Interviewer: The target is Immunity protein 7 of polymorphic toxin system.

Target sequence: MYQYHGWAVVIEGTGDEAGNGGKVNIYEKVKKYIEDLQPNVDVLDMKAINGQYHLWMTGLWNREPSSKFSPAEIMNNIGIIAPGSYGMLYVFNNEHPKHSNEFKVYVLARGNVEEKNDPFLSPLIPVVADDSDI

Starting minibinder: GEEERRRLREEFKRIKAPIFAAQFRALVAIRRENKGASEATIKAKMGAVNDAVDVILDAFADLLGLEPSDVVDGNRGEELRRRQ

Predicted structure:
Amino acid sequence: MYQYHGWAVVIEGTGDEAGNGGKVNIYEKVKKYIEDLQPNVDVLDMKAINGQYHLWMTGLWNREPSSKFSPAEIMNNIGIIAPGSYGMLYVFNNEHPKHSNEFKVYVLARGNVEEKNDPFLSPLIPVVADDSDI
Amino acid sequence: GEEERRRLREEFKRIKAPIFAAQFRALVAIRRENKGASEATIKAKMGAVNDAVDVILDAFADLLGLEPSDVVDGNRGEELRRRQ
Repeated sequence: MYQYHGWAVVIEGTGDEAGNGGKVNIYEKVKKYIEDLQPNVDVLDMKAINGQYHLWMTGLWNREPSSKFSPAEIMNNIGIIAPGSYGMLYVFNNEHPKHSNEFKVYVLARGNVEEKNDPFLSPLIPVVADDSDI
Repeated sequence: GEEERRRLREEFKRIKAPIFAAQFRALVAIRRENKGASEATIKAKMGAVNDAVDVILDAFADLLGLEPSDVVDGNRGEELRRRQ
């Protein structure tokens, strides 16, 4: 089982990446990128929200997808296209070598994706409480 | 056509729903029943469930005439060949 939940605020970088075509070019590139993927994924969408571009992704598959449809690769590619973007992605993979009952967290910031562990939740059996004394 | 492929992808999603619901219950049960077991034992049992789900999903994708490019789930070997 492969489950993911993610969000990003899509922002072009600073300096030269804003060149001719500025914000419009970057958002059109991200829009075209996600439109190519949308027929084959459960949820991948981007909307203008009061002058910001917000992106959401969520899905449920049997196993980790190919790199083209991998949620972590999608977040990485958003960071390449729009280096000012930031967001988070939570992934549960019951076949993960080390994290088979926990979420792996991917943090997008400054054009980079960093992996972290989630200390809060487990997808199959909750980590929050031990056995009841009842 | 493209409209028919979209319709078939939506049908495949309806087929997946009860399969994934059953899979989730099986994975939870494996964790509960094997609380003292090694991670290798638990992973082998969960892997067998995932293998069975792959076989079922591949069979339904084939019956619907869906291409690997229409389905993210399924055989990892096809995905590896697409990379190179």

Designer: All structures and binding effects here are predictions from computer-modelled interfaces, not measurements.

Interviewer: What does p.Glu79Val do in the binder's third helix?

Designer: Affinity is expected to stay about the same, so the starting design remains the baseline. Neither glutamate nor valine makes lasting contact with the target here.

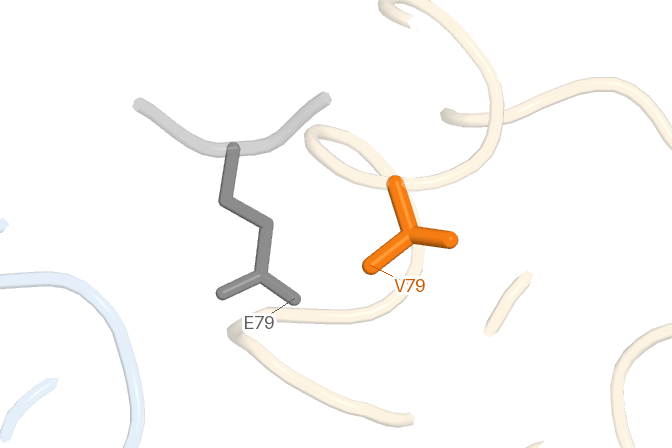
The p.Glu79Val site has no target residue near enough to draw; close-ups show old side chains in gray, new ones in orange and target residues in blue. Dashes in these pictures mark polar contacts in a single prediction; the discussion ignores those that don't recur across predictions.

Interviewer: And p.Ser69Glu, in the binder's loop?

Designer: The predicted effect is neutral, and the baseline stands. Serine's backbone hydrogen-bonds to target Asn40, whereas glutamate only grazes target Pro39. That bond appears dispensable.

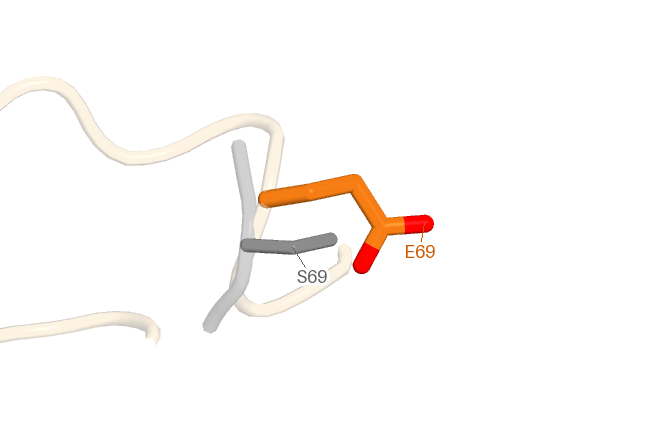
The p.Ser69Glu site, with no target residue close enough to show.

Interviewer: How does p.Phe20Asn fare in the first helix?

Designer: It brings a large predicted loss and is dropped. Phenylalanine rests against target Leu60, Trp61 and Asn62, while asparagine reaches only Leu60. A small polar group probably cannot replace the ring's broad nonpolar surface.

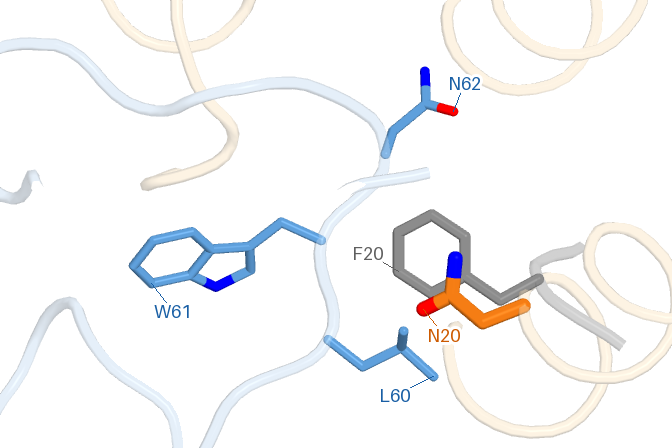
The p.Phe20Asn swap beside target Leu60, Trp61 and Asn62.

Interviewer: What about p.Asn75Asp, in the loop?

Designer: This swap is expected to enhance affinity, and it enters the baseline. Asparagine has no stable contact, but aspartate lies against target Trp61 and hydrogen-bonds to the backbone of Asn62. Binder Asp73 gives up those same roles and engages target Pro65 and Ser66 instead. Carboxylates accept hydrogen bonds well, and having two may anchor more of the loop.

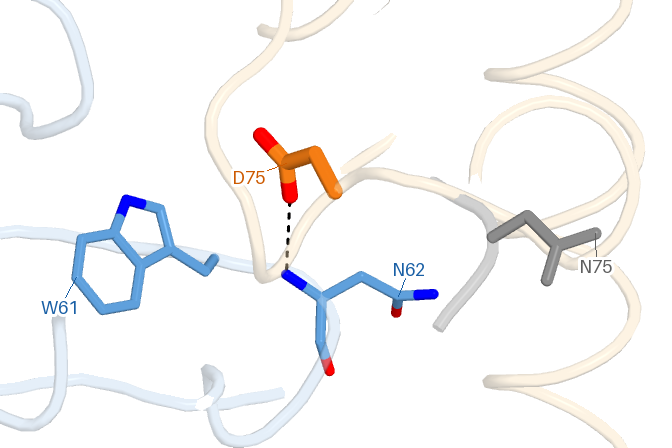
The p.Asn75Asp swap with target Trp61 and Asn62.

Interviewer: What happens with p.Phe24Trp, in the first helix?

Designer: Predicted affinity hardly moves, so we keep phenylalanine. Tryptophan retains the contacts with target Met1 and Leu124 and adds Phe92 and Pro123. There seems to be room for a larger ring, but no reward for it.

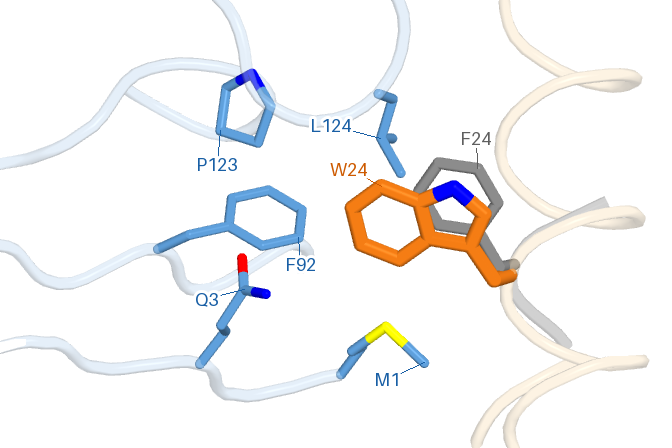
The p.Phe24Trp swap among target Met1, Gln3, Phe92, Pro123 and Leu124.

Interviewer: And p.Glu39Asp, in the second helix?

Designer: No real change is predicted, and the baseline holds. Glutamate only brushes target Ser100, so little is given up when the shorter aspartate loses touch.

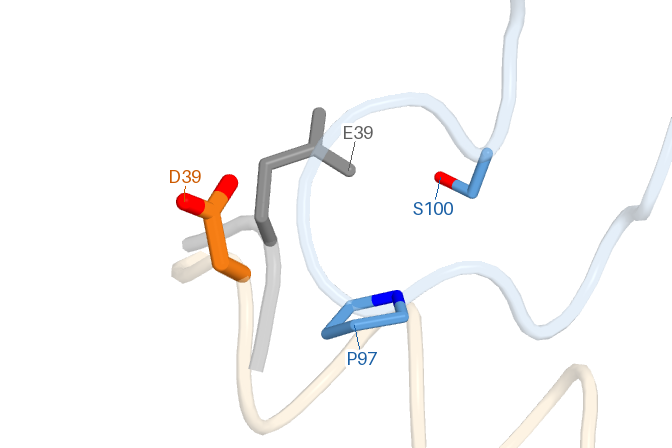
The p.Glu39Asp swap near target Pro97 and Ser100.

Interviewer: Suppose p.Phe24Ile and p.Asp73Leu come together?

Designer: That candidate is expected to be a much weaker binder and is set aside. Isoleucine keeps target Met1 but misses Leu124. Leucine cannot form aspartate's hydrogen bonds to target Ser66, and loses its packing against Pro65 and Phe69. Binder Gly74 also loses a backbone bond to target Arg63. Either swap could be responsible, or both.

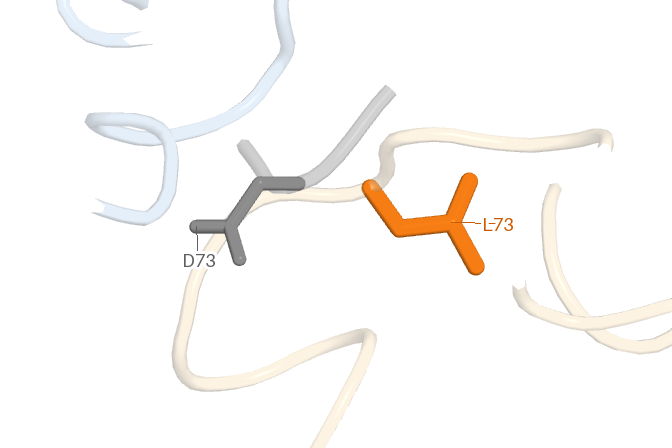
The p.Asp73Leu site, with no target residue within drawing range.

Interviewer: What does p.Asn50Tyr do in the second helix?

Designer: The predicted effect is negative, so asparagine stays. It hydrogen-bonds to target Met1, Asn62, Asn94 and Glu95. Tyrosine adds packing but loses the Glu95 bond, and the binder's first helix loses contacts with target Leu124. The ring may be too bulky for this polar network.

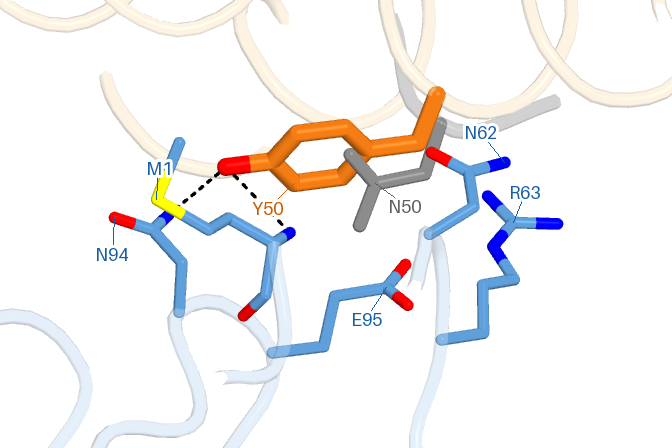
The p.Asn50Tyr swap amid target Met1, Asn62, Arg63, Asn94 and Glu95.

Interviewer: How about p.Gln23Arg, in the first helix?

Designer: Affinity is expected to be similar, leaving the baseline unchanged. Both residues touch target Met1 and hydrogen-bond to Asn62. Arginine adds a bond to the target's Trp61 backbone, but binder Leu27 loses contact with target Asn94, perhaps offsetting it.

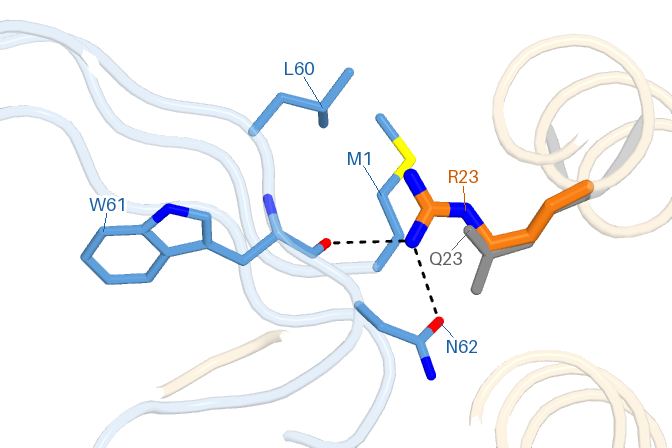
The p.Gln23Arg swap with target Met1, Leu60, Trp61 and Asn62.

Interviewer: And the loop pair p.Asp73Gln and p.Arg76Tyr?

Designer: Together they are expected to reduce affinity, and neither is kept. Glutamine touches target Asn40 and Phe69 but lacks aspartate's bonds to Ser66. Tyrosine loses arginine's hydrogen bond to target Asn40 and finds no lasting partner. The loop apparently loses polar anchoring, though the blame cannot be divided.

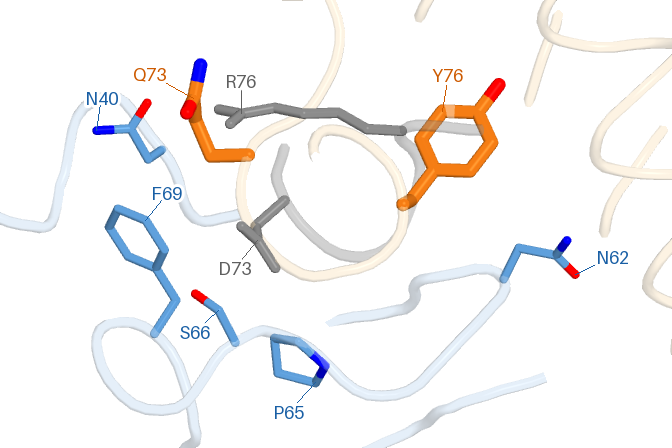
The p.Asp73Gln and p.Arg76Tyr swaps near target Asn40, Asn62, Pro65, Ser66 and Phe69.

Interviewer: What comes of p.Glu39Ile?

Designer: The predicted effect is negligible, so glutamate remains. Isoleucine loses the faint contact with target Ser100, and the binder shifts, trading some contacts for others. As with aspartate, this side chain seems to matter little.

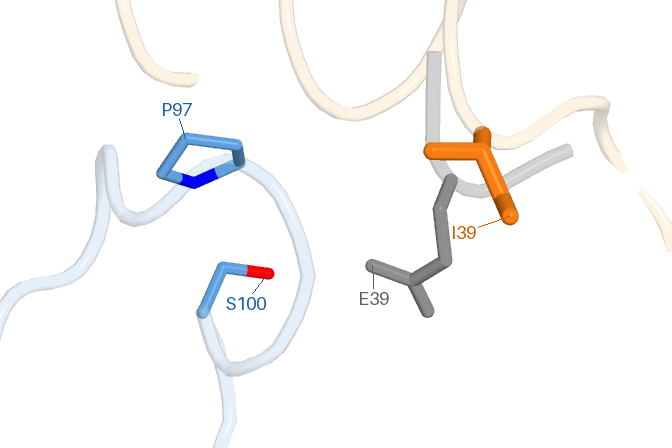
The p.Glu39Ile swap near target Pro97 and Ser100.

Interviewer: What about p.Asp73Phe alone?

Designer: It gives a predicted loss and is discarded. The ring only skims target Pro65, and aspartate's bonds to Ser66 disappear, as does the bond from binder Gly74 to target Arg63. This single swap suggests the position needs hydrogen bonding more than nonpolar bulk.

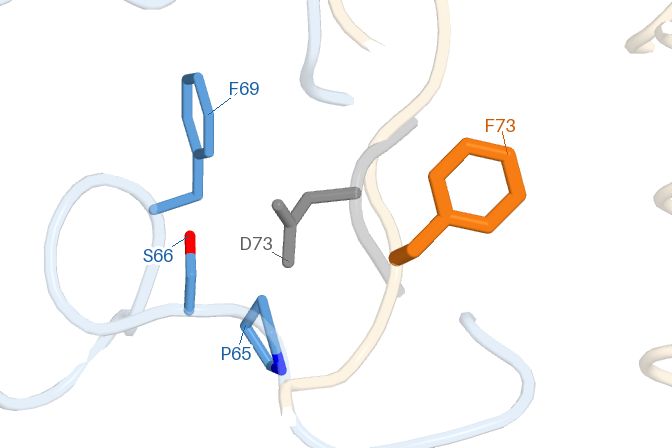
The p.Asp73Phe swap beside target Pro65, Ser66 and Phe69.

Interviewer: How do p.Phe24Gln and p.Asp75Thr fare together?

Designer: We expect a weaker binder, so the baseline stays. Glutamine keeps target Met1 but exchanges Leu124 for Ile134. Threonine loses aspartate's hold on target Trp61 and Asn62. The binder shifts, and its Asp73 returns to those two residues, leaving Pro65 and Ser66. That resembles undoing the earlier loop gain, although losing the aromatic ring may also count.

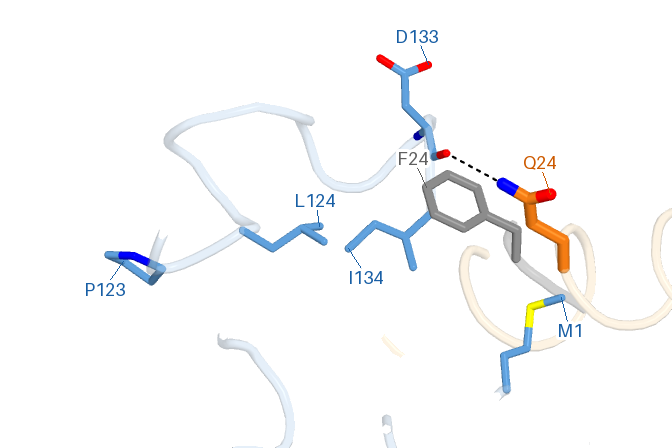
The p.Phe24Gln swap with target Met1, Pro123, Leu124, Asp133 and Ile134.

Interviewer: And p.Lys43Leu, in the second helix?

Designer: The predicted effect is positive, and this candidate becomes the baseline. Lysine has no persistent contact in the preceding baseline, whereas leucine settles against target Glu95 and Pro97. A compact nonpolar side chain plausibly suits the proline ring and glutamate's carbon chain. The binder's first helix also gains contacts with target Phe92, Ile125 and Ala129, while losing some with Leu124.

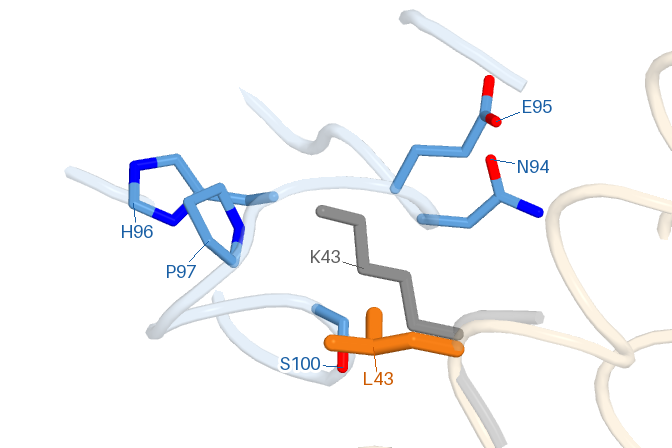
The p.Lys43Leu swap beside target Asn94, Glu95, His96, Pro97 and Ser100.

Interviewer: What if p.Asn50Tyr is combined with p.Gly77Val, in the loop?

Designer: The pair is expected to reduce affinity sharply and is left out. Tyrosine again adds packing while losing the hydrogen bond to target Glu95. Neither residue at binder position 77 holds on to the target. Valine might restrict a loop that glycine keeps flexible, but the contacts do not explain the size of the loss.

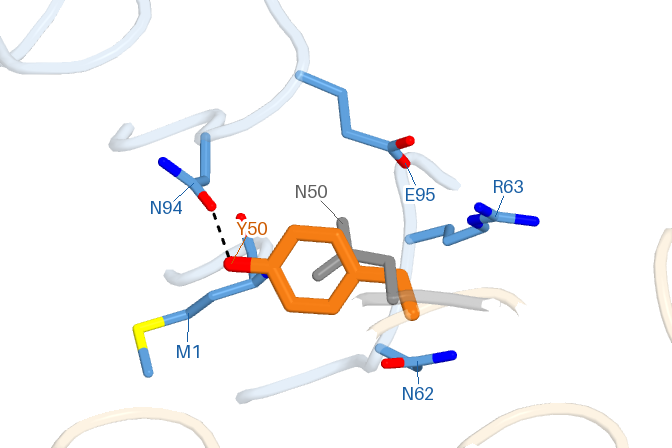
The p.Asn50Tyr swap among target Met1, Asn62, Arg63, Asn94 and Glu95.

Interviewer: What about p.Arg25Lys, in the first helix, with p.Asp73Glu?

Designer: They yield a predicted gain, and both join the baseline. Neither arginine nor lysine makes sustained target contact. In the baseline with Leu43, binder Asp73 only leans on target Trp61, while the longer glutamate packs against Ser66 and hydrogen-bonds to it, backbone included. Keeping the charge while adding reach is a plausible explanation, but neither swap appears alone.

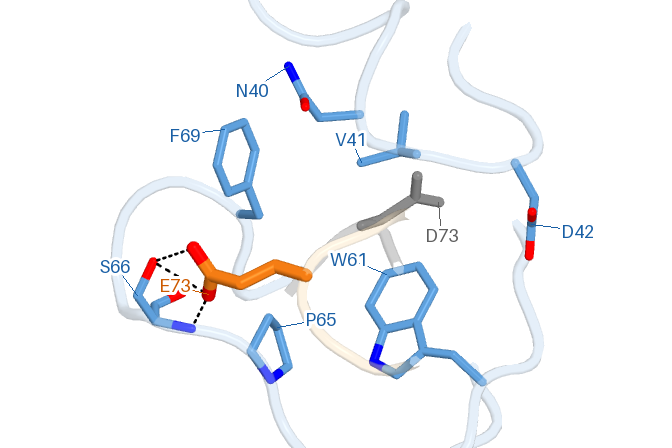
The p.Asp73Glu swap near target Asn40, Trp61, Pro65, Ser66 and Phe69.

Interviewer: Which design comes out best overall?

Designer: The one carrying p.Arg25Lys, p.Lys43Leu, p.Asp73Glu and p.Asn75Asp. It is expected to be a much stronger binder than the start, and its interface is modelled with confidence.

Final sequence: GEEERRRLREEFKRIKAPIFAAQFKALVAIRRENKGASEATILAKMGAVNDAVDVILDAFADLLGLEPSDVVEGDRGEELRRRQ

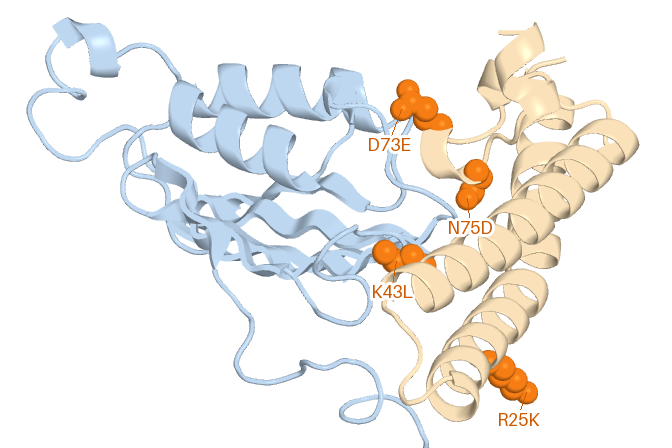
The final complex, with the target pale blue, the binder pale orange and side chains that differ from the start as orange spheres.

Interviewer: So what does this target want from a binder?

Designer: The predictions favor nonpolar packing around a polar network. On the first helix, that means an aromatic ring at binder position 20 against target Leu60, Trp61 and Asn62, and probably another at 24 against Met1 and Leu124. On the second, they favor leucine at 43 against target Glu95 and Pro97, and a compact, hydrogen-bonding asparagine at 50. Binder Asp51 and Asp54 form salt bridges with target Arg63, though no swap tests them.

In the loop, they favor acidic side chains: aspartate at 75 for the target's Asn62 backbone, and probably glutamate at 73 for Ser66. They argue against a small polar residue at 20, tyrosine at 50 and nonpolar bulk at 73. The swaps at 39, 69 and 79 matter little, and extra contacts alone do not ensure a predicted gain.